The target is the bacterial toxin HicA.

Target sequence: MRDADKILEQMRREPANVRFADLYKICEAYFGTPRQRGSSHAVFKTPWPGDPRINIQADKGKAKAYQVRQVLLALDKLERMHRER

Starting binder sequence: MKKIPSASARLDENGELIVTIGGESSIAKGALELEPEDDPDTKLFAYYDKEVDSYFVFQIDEDNEIYHLEAVPKKDFLSFLKYMGFSIKAILQ

Computed backbone of the complex, before any changes:
């Protein structure tokens, strides 16, 4: 998934300069189909206890930086779970 | 063995935040109002639950739907705020 690796690199390097469509692709790839969809708003379930959600929103075609950071944190959590198993 | 309980929140008819953790509801008195430094229009709050010794972080969207985002152990909360770029704006009364 070469395209995903480039998106993840951008997310880590410049979270304030990530396209919403790219963040959506990452979330869909790791967390599945969102529960709520508009052209600029999506909510994803996570596999963790407590039923936390990933909520992403577009701002003029760009993802919000804190939501990019939230997704990166969630991906690190997924990696830790797999590594510890 | 402590499990992270289910968490949700809603606004009641008086505009009070009601947090439900593990099936028990409380008015969110003393919750921390958070603000992303790079998106000040976003409304977030953190509610501390002593049974789990953790902050439950929620976002209120533009439609007043409230999403549980993360349960953060107390010892990690300041690091979480720093990583996310969240500042504490106020304490809910």
């Amino acid at each position: 998934m070469r395209d995903a690796d480039k998106i993840l690199e951008q997310m880590r390097r410049e979270p304030a300069n990530v396209r919403f469509a790219d963040l959506y692709k990452i979330c869909e790839a790791y967390f599945g189909t969102p529960r709520q969809r508009g052209s600029s708003h999506a909510v994803f379930k996570t596999p963790w206890p407590g039923d936390p959600r990933i909520n992403i929103q577009a701002d003029k075609g760009k993802a919000k930086a804190y939501q990019v950071r939230q997704v990166l944190l969630a991906l690190d959590k997924l990696e830790r779970m797999h590594r510890e198993r | 063995m402590k499990k992270i309980p289910s968490a949700s929140a809603r606004l009641d008819e008086n505009g009070e935040l009601i947090v439900t953790i593990g099936g028990e509801s409380s008015i969110a008195k003393g919750a921390l109002e958070l603000e992303p430094e790079d998106d000040p229009d976003t409304k977030l709050f953190a509610y501390y639950d002593k049974e789990v010794d953790s902050y439950f972080v929620f976002q209120i969207d533009e439609d007043n739907e409230i999403y549980h985002l993360e349960a953060v152990p107390k010892k990690d909360f300041l690091s979480f705020l720093k990583y996310m770029g969240f500042s504490i704006k106020a304490i809910l009364q």

All structures here are predicted, and effects on binding are computed from them rather than measured.

Design 1 introduces D39S and L69E into the starting binder, the initial running best. Binder Asp39 forms a salt bridge with target Lys64, while Leu69 only grazes the target. Per the model, binding moves neither up nor down appreciably. Ser39 loses the bridge, but Glu69 hydrogen-bonds to target Asn55 and Gln70, which may compensate. Neither replacement is kept.

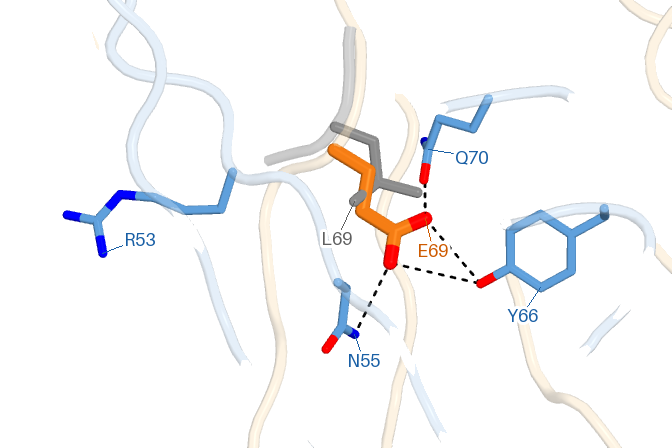
L69E near target Asn55 and Gln70, with the old side chain gray, the new one orange and target residues blue. Dashes in these pictures mark polar contacts in a single prediction; the discussion ignores those that don't recur across predictions.

Design 2 pairs D39S, at the same Lys64 contact, with F86S, where binder Phe86 rests against target Tyr66. Predicted binding seems weaker than for the running best. Ser39 hydrogen-bonds to the backbone of target Ala65, and Ser86 scarcely reaches Tyr66. Since design 1 tolerates D39S, lost aromatic packing is the likelier cause.

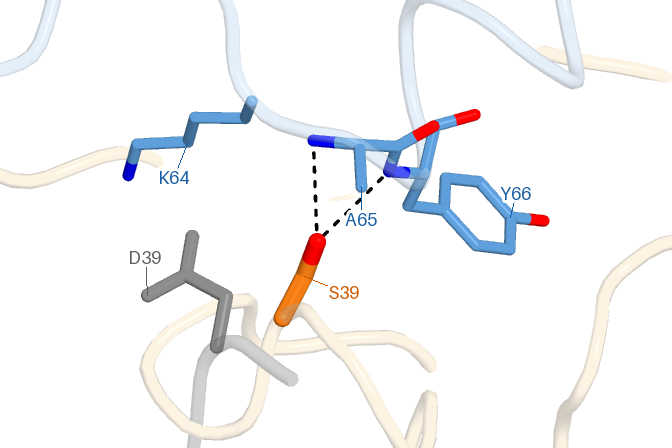
D39S beside target Lys64, Ala65 and Tyr66.

Design 3 combines D39T, E65I, L69K and E70S. Binder Asp39 and Glu70 pair with target Lys64 and Lys77, respectively; Glu65 and Leu69 make little contact. Its computed binding is judged worse. Both salt bridges vanish and the binder shifts, with Ile65 against target Arg53 and Lys69 against Pro52. Binder Gln59 also loses its hydrogen bonds to target Asn55 and Gln57, so the new packing apparently fails to repay the polar losses.

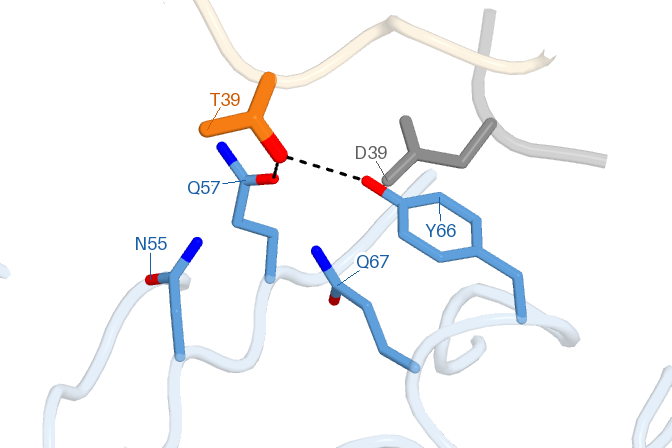
D39T near target Tyr66 and Gln67, with the old binder laid onto the new pose.

Design 4 carries P36A and Y83F. Binder Pro36 lies against target Tyr66, and helical Tyr83 covers target Arg69 and Leu73 while hydrogen-bonding to the Arg69 backbone. The model estimates essentially no change in binding. Ala36 and Phe83 preserve the packing, suggesting that the tyrosine hydroxyl is dispensable. The running best stands.

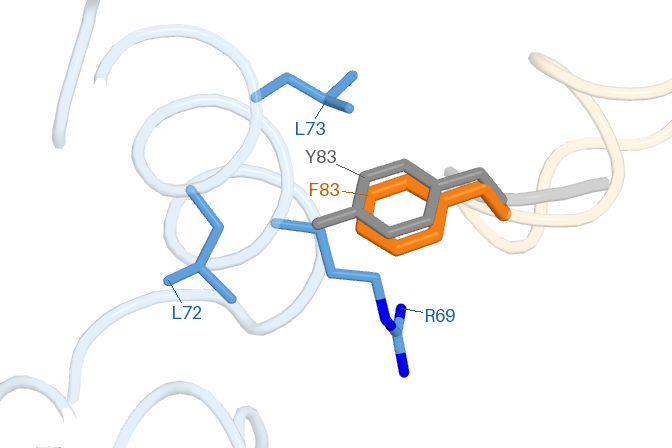
Y83F beside target Arg69, Leu72 and Leu73.

Design 5 makes the replacements E65G, Y83E, M84Y and F86I. Binder Glu65 has no steady partner, whereas Tyr83, Met84 and Phe86 together cover the target helix from Tyr66 to Leu73. The changes are predicted to render the binder far less potent. No reliable pose emerges. Placing a charge beside target Leu73 while reshaping the neighboring hydrophobic side chains plausibly spoils the fit.

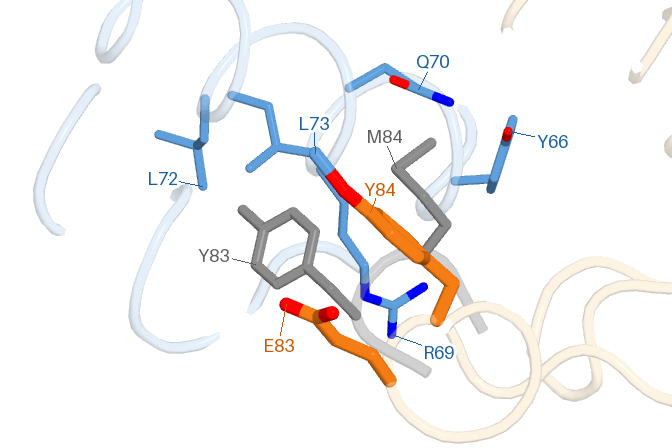
M84Y and Y83E near target Tyr66, Arg69, Gln70 and Leu73.

Design 6 alters a binder loop with D38E and T42D. Asp38 forms a salt bridge with target Arg69, and Thr42 contacts target Tyr66. Modelled binding moves upward. Glu38 retains the bridge, while Asp42 hydrogen-bonds to Tyr66 and takes over the target Lys64 bridge from binder Asp39, now near target Asp59. Binder Leu44 also meets Tyr66. A carboxylate serving both a lysine and a tyrosine probably helps, and this design becomes the running best.

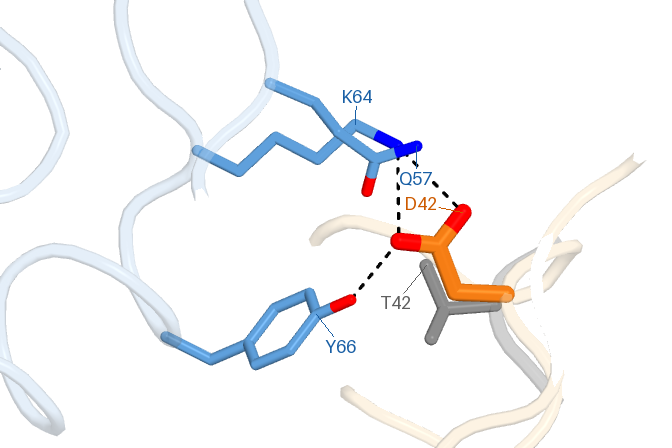
T42D among target Gln57, Lys64 and Tyr66.

Design 7 adds P5V, L44F, H68Q and M84F. Binder Pro5 skims target Gly50, and Leu44 and Met84 both touch target Tyr66. His68 sits on target Pro52 and pairs with the Arg53 backbone, as strands do in a sheet. Predicted binding appears much weaker than for the running best. Val5 changes little and both phenylalanines contact Tyr66, but Gln68 loses the packing and backbone pairing. A loosened strand or crowding around Tyr66 could be responsible.

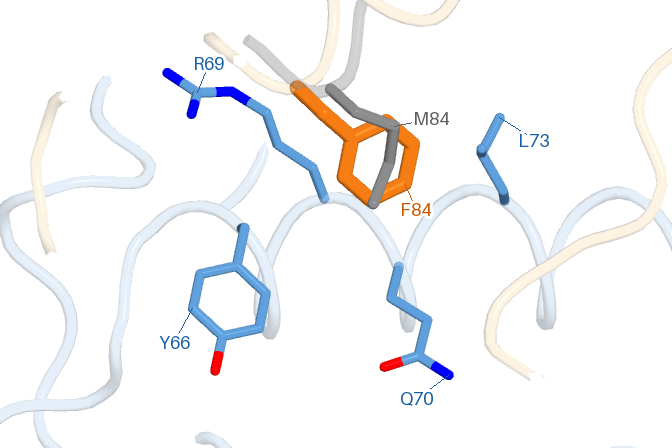
M84F beside target Tyr66, Arg69, Gln70 and Leu73.

Design 8 contains K3D and E38D. Binder Lys3 has no steady target contact, and Glu38 pairs with target Arg69. Computed binding is judged about equivalent to the running best, which stays. Asp3 remains unengaged, and the shorter Asp38 trades the salt bridge for contact with target Ala65. That bridge thus seems inessential, pointing to T42D as the more useful part of design 6.

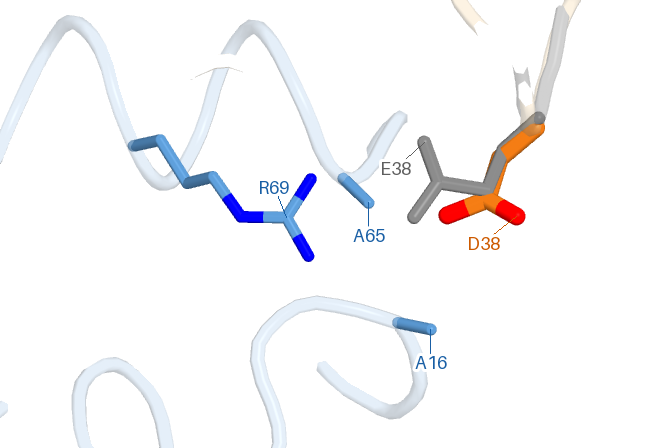
E38D near target Ala16, Ala65 and Arg69.

Design 9 applies E70G and G85K. Binder Glu70 forms a salt bridge with target Lys77, and Gly85 only brushes target Arg69. The model estimates a boost in binding, making this the running best. Gly70 gives up the bridge, Lys85 lies along Arg69 despite their like charges, and binder Ile4 gains a backbone hydrogen bond to target Gly50. The added packing and backbone pairing may outweigh the electrostatic cost, though the contacts offer no clear explanation.

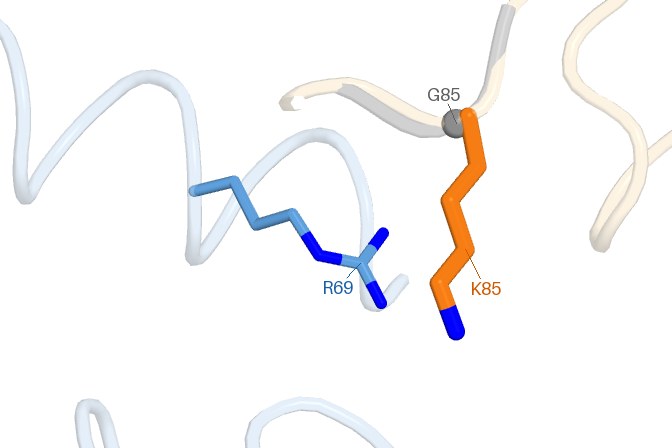
G85K beside target Arg69.

Design 10 combines P36A, Q59E, H68P and Y83K. Binder Pro36 touches target Tyr66, Gln59 hydrogen-bonds to target Asn55, Gln57 and Tyr66, His68 pairs with the target Arg53 backbone, and Tyr83 covers target Arg69 and Leu73. The variant is expected to be far less potent, and no dependable pose is found. Proline lacks the backbone NH used in strand pairing, glutamate cannot donate hydrogen bonds as glutamine does, and lysine brings charge to a hydrophobic contact. Any of these could contribute.

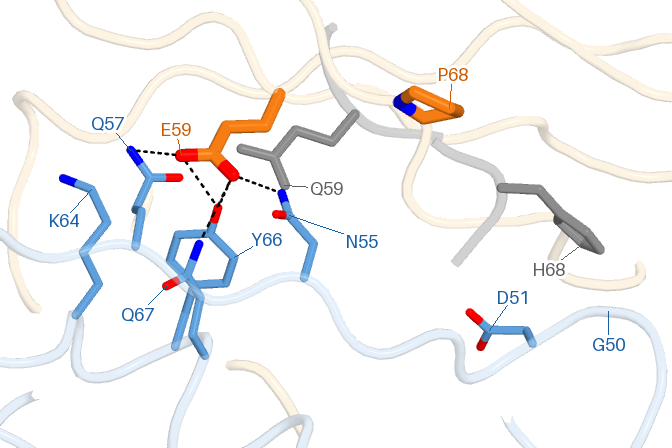
Q59E and H68P near target Gly50, Asp51, Asn55, Gln57 and Tyr66.

Design 11 carries E38L, D42N, E65D and H68L. Binder Glu38 pairs with target Arg69, Asp42 with Lys64, and Glu65 now with Arg35 and Arg37; His68 contacts target Gly50 and Pro52. Per the model, binding moves downward. Leu38 and Asn42 form no salt bridges, although Asn42 still hydrogen-bonds to Lys64 and Tyr66, and Asp65 reaches only Arg37. Leu68 keeps the strand pairing but loses Gly50. Weaker charge matching with this basic surface is a likely contributor.

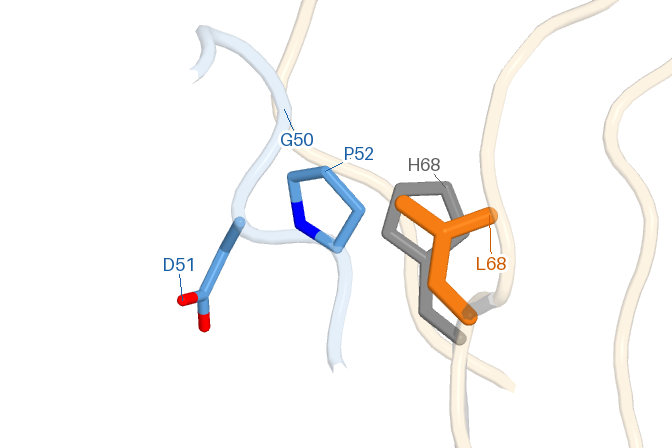
H68L beside target Gly50, Asp51 and Pro52.

Design 12 introduces S6T, L17I, D39S and H68F. Binder Ser6 grazes target Gly50, Leu17 makes no steady contact, Asp39 lies near the like-charged target Asp59, and His68 meets target Gly50 and Pro52. Predicted binding seems stronger, and this becomes the running best. Thr6 and Ile17 add little contact. Ser39 removes the charge clash, Phe68 spreads over target Gly50, Asp51 and Pro52, and binder Ala7 regains its backbone hydrogen bond to Gly50. Reduced repulsion and better loop coverage may both help.

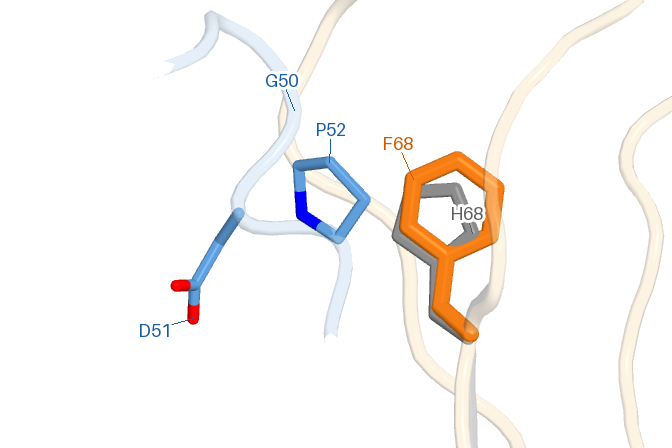
H68F against target Gly50, Asp51 and Pro52.

Design 13 makes the replacements D42F and E62I. Binder Asp42 engages target Lys64 and Tyr66, while Glu62 has only fleeting contact with target Gln57. Computed binding is judged far worse. Phe42 leans on Gln57 and Lys64 without the salt bridge or the Tyr66 hydrogen bond, and Ile62 has no steady partner. Packing on target His41 is also lost. The pocket around position 42 appears to prefer a small polar group to a bulky ring.

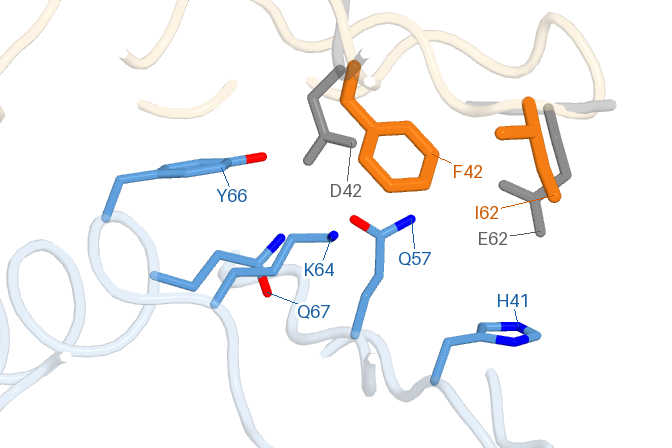
D42F and E62I near target His41, Gln57, Lys64 and Tyr66.

Design 14 combines I4H, E38F, D42M and F86D. Binder Ile4 contacts target Pro49 and Gly50, Glu38 and Asp42 pair with target Arg69 and Lys64, and Phe86 rests on target Tyr66. The model estimates greatly diminished binding and cannot settle on a pose. Hydrophobic groups replace acids facing basic residues, while an acid replaces an aromatic contact, so mismatched chemistry is the probable cause.

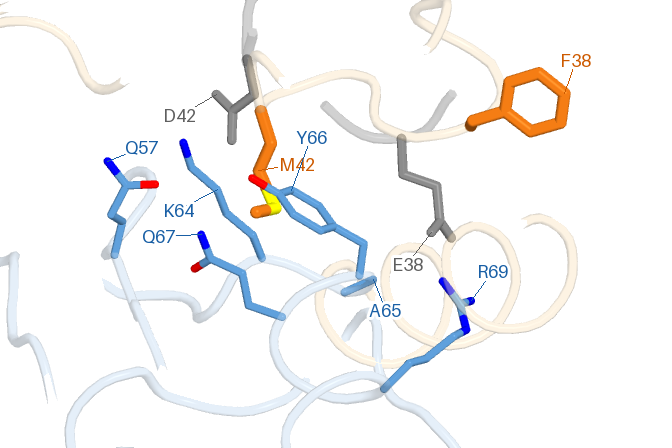
D42M and E38F near target Lys64, Tyr66 and Arg69, with the variant laid onto the earlier design's pose.

Design 15 contains T6I, E38R, E65K and F80K. Binder Thr6 skims target Gly50 and Asp51, Glu38 pairs with target Arg69, Glu65 with Arg35 and Arg37, and Phe80 covers target Leu73. These replacements are predicted to make the binder much less potent. It docks differently, with Arg38 pairing with target Glu14 near Arg13, Lys80 pairing with target Asp76, and Lys65 unengaged. Reversing charges opposite the target's arginines probably disfavors the original arrangement.

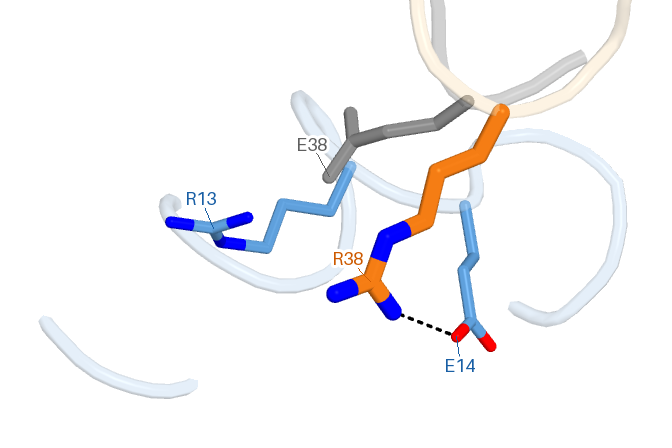
E38R beside target Arg13 and Glu14, with the old binder laid onto the new pose.

Design 16 applies D61E and K85R. Binder Asp61 pairs with target Arg37 and touches His41, and Lys85 lies along target Arg69. Modelled binding shows no clear move either way. Glu61 exchanges the salt bridge for hydrogen bonds to target Asn55 and Gln57, apparently an even trade, and Arg85 behaves like the lysine. Neither is kept.

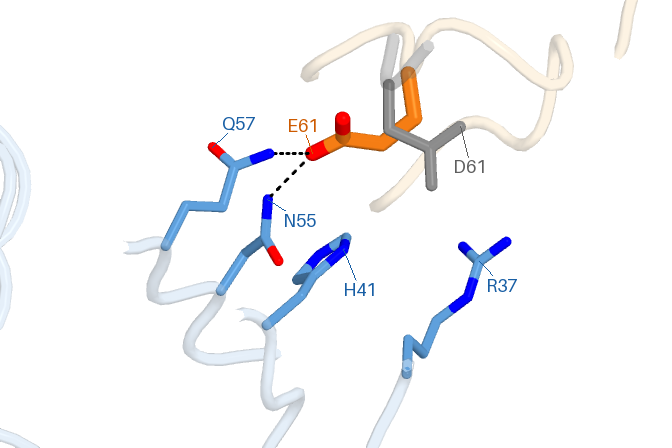
D61E among target Arg37, His41, Asn55 and Gln57.

Design 17 pairs E38D with F68V. Binder Glu38 bridges to target Arg69, and Phe68 covers target Gly50 through Pro52. Predicted binding seems weaker than for the running best. Asp38 keeps the bridge this time. Val68 retains the backbone pairing but not the packing, and binder Ile4 and Ala7 lose contacts with the same target loop. Since design 8 tolerates E38D, the missing ring is the likelier explanation.

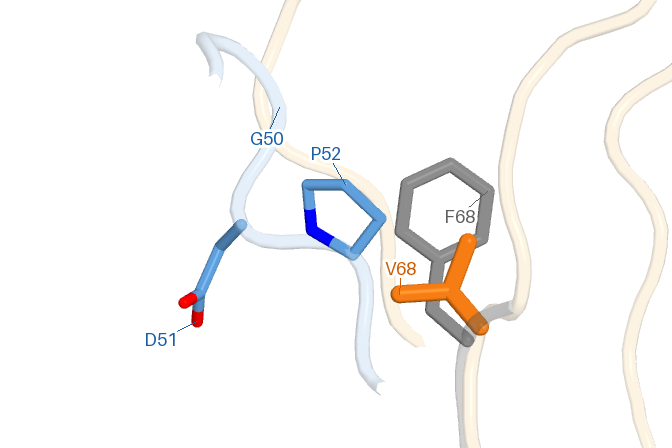
F68V beside target Gly50, Asp51 and Pro52.

Design 18 carries D61N, D63E, M84Y and K85Q. Binder Asp61 and Asp63 both pair with target Arg37, Met84 contacts target Tyr66, Arg69 and Gln70, and Lys85 flanks Arg69. Its computed binding is judged far worse. Asn61 and Glu63 leave Arg37, and binder Glu65 loses its salt bridges too. Tyr84 extends to target Leu73, while Gln85 hardly reaches Arg69. Disruption of the acidic cluster is a plausible cause, although bulk at position 84 may also matter.

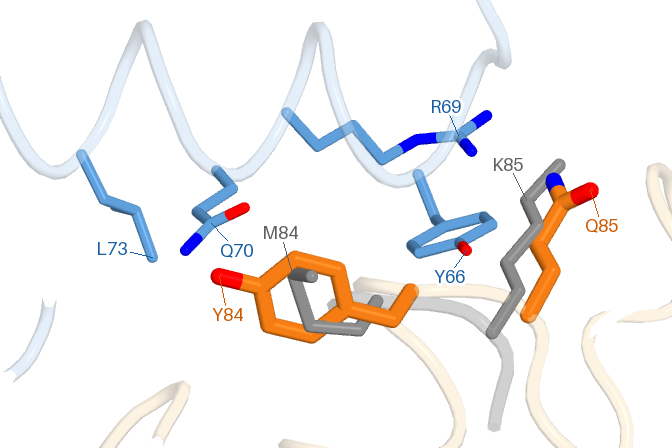
M84Y and K85Q near target Tyr66, Arg69, Gln70 and Leu73.

Design 12 is the best overall and is predicted to bind far better than the start, with a confidently modelled interface. It carries S6T, L17I, D38E, D39S, T42D, H68F, E70G and G85K.

Final binder sequence: MKKIPTASARLDENGEIIVTIGGESSIAKGALELEPEESPDDKLFAYYDKEVDSYFVFQIDEDNEIYFLGAVPKKDFLSFLKYMKFSIKAILQ

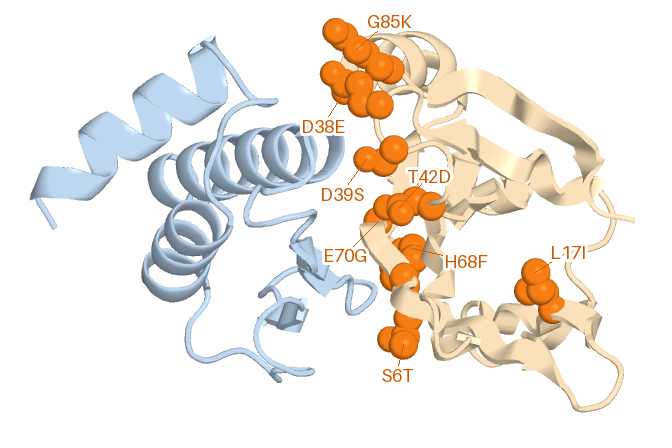
The final complex, with the target pale blue, the binder pale orange and side chains that differ from the start as orange spheres.

The predictions favor a binder that pairs backbone to backbone with target Gly50 and Arg53, through positions 4, 7 and 68, with phenylalanine at 68 covering the loop around target Pro52. They favor acids facing the target's basic residues: binder Asp42 at Lys64 and Tyr66, and Asp61, Asp63 and Glu65 around Arg35 and Arg37. Position 38 accepts either acid near target Arg69, and neutral serine suits position 39 once Asp42 is present. Binder Gln59 supplies hydrogen bonds to target Asn55, Gln57 and Tyr66, beside the packing of binder Tyr67. The target helix from Tyr66 to Leu73 is best met by hydrophobic side chains, namely binder Leu44, Phe80, Met84, Phe86 and tyrosine or phenylalanine at 83, with lysine or arginine tolerated at 85.

Most replacements are tested in groups, so individual attributions remain inferences. With that caveat, the predictions disfavor hydrophobic residues at binder positions 38 and 42, positive charge at 38 and 65, charge at 80, 83 or 86, aromatic rings at 84, and proline or other residues that weaken the loop packing at 68.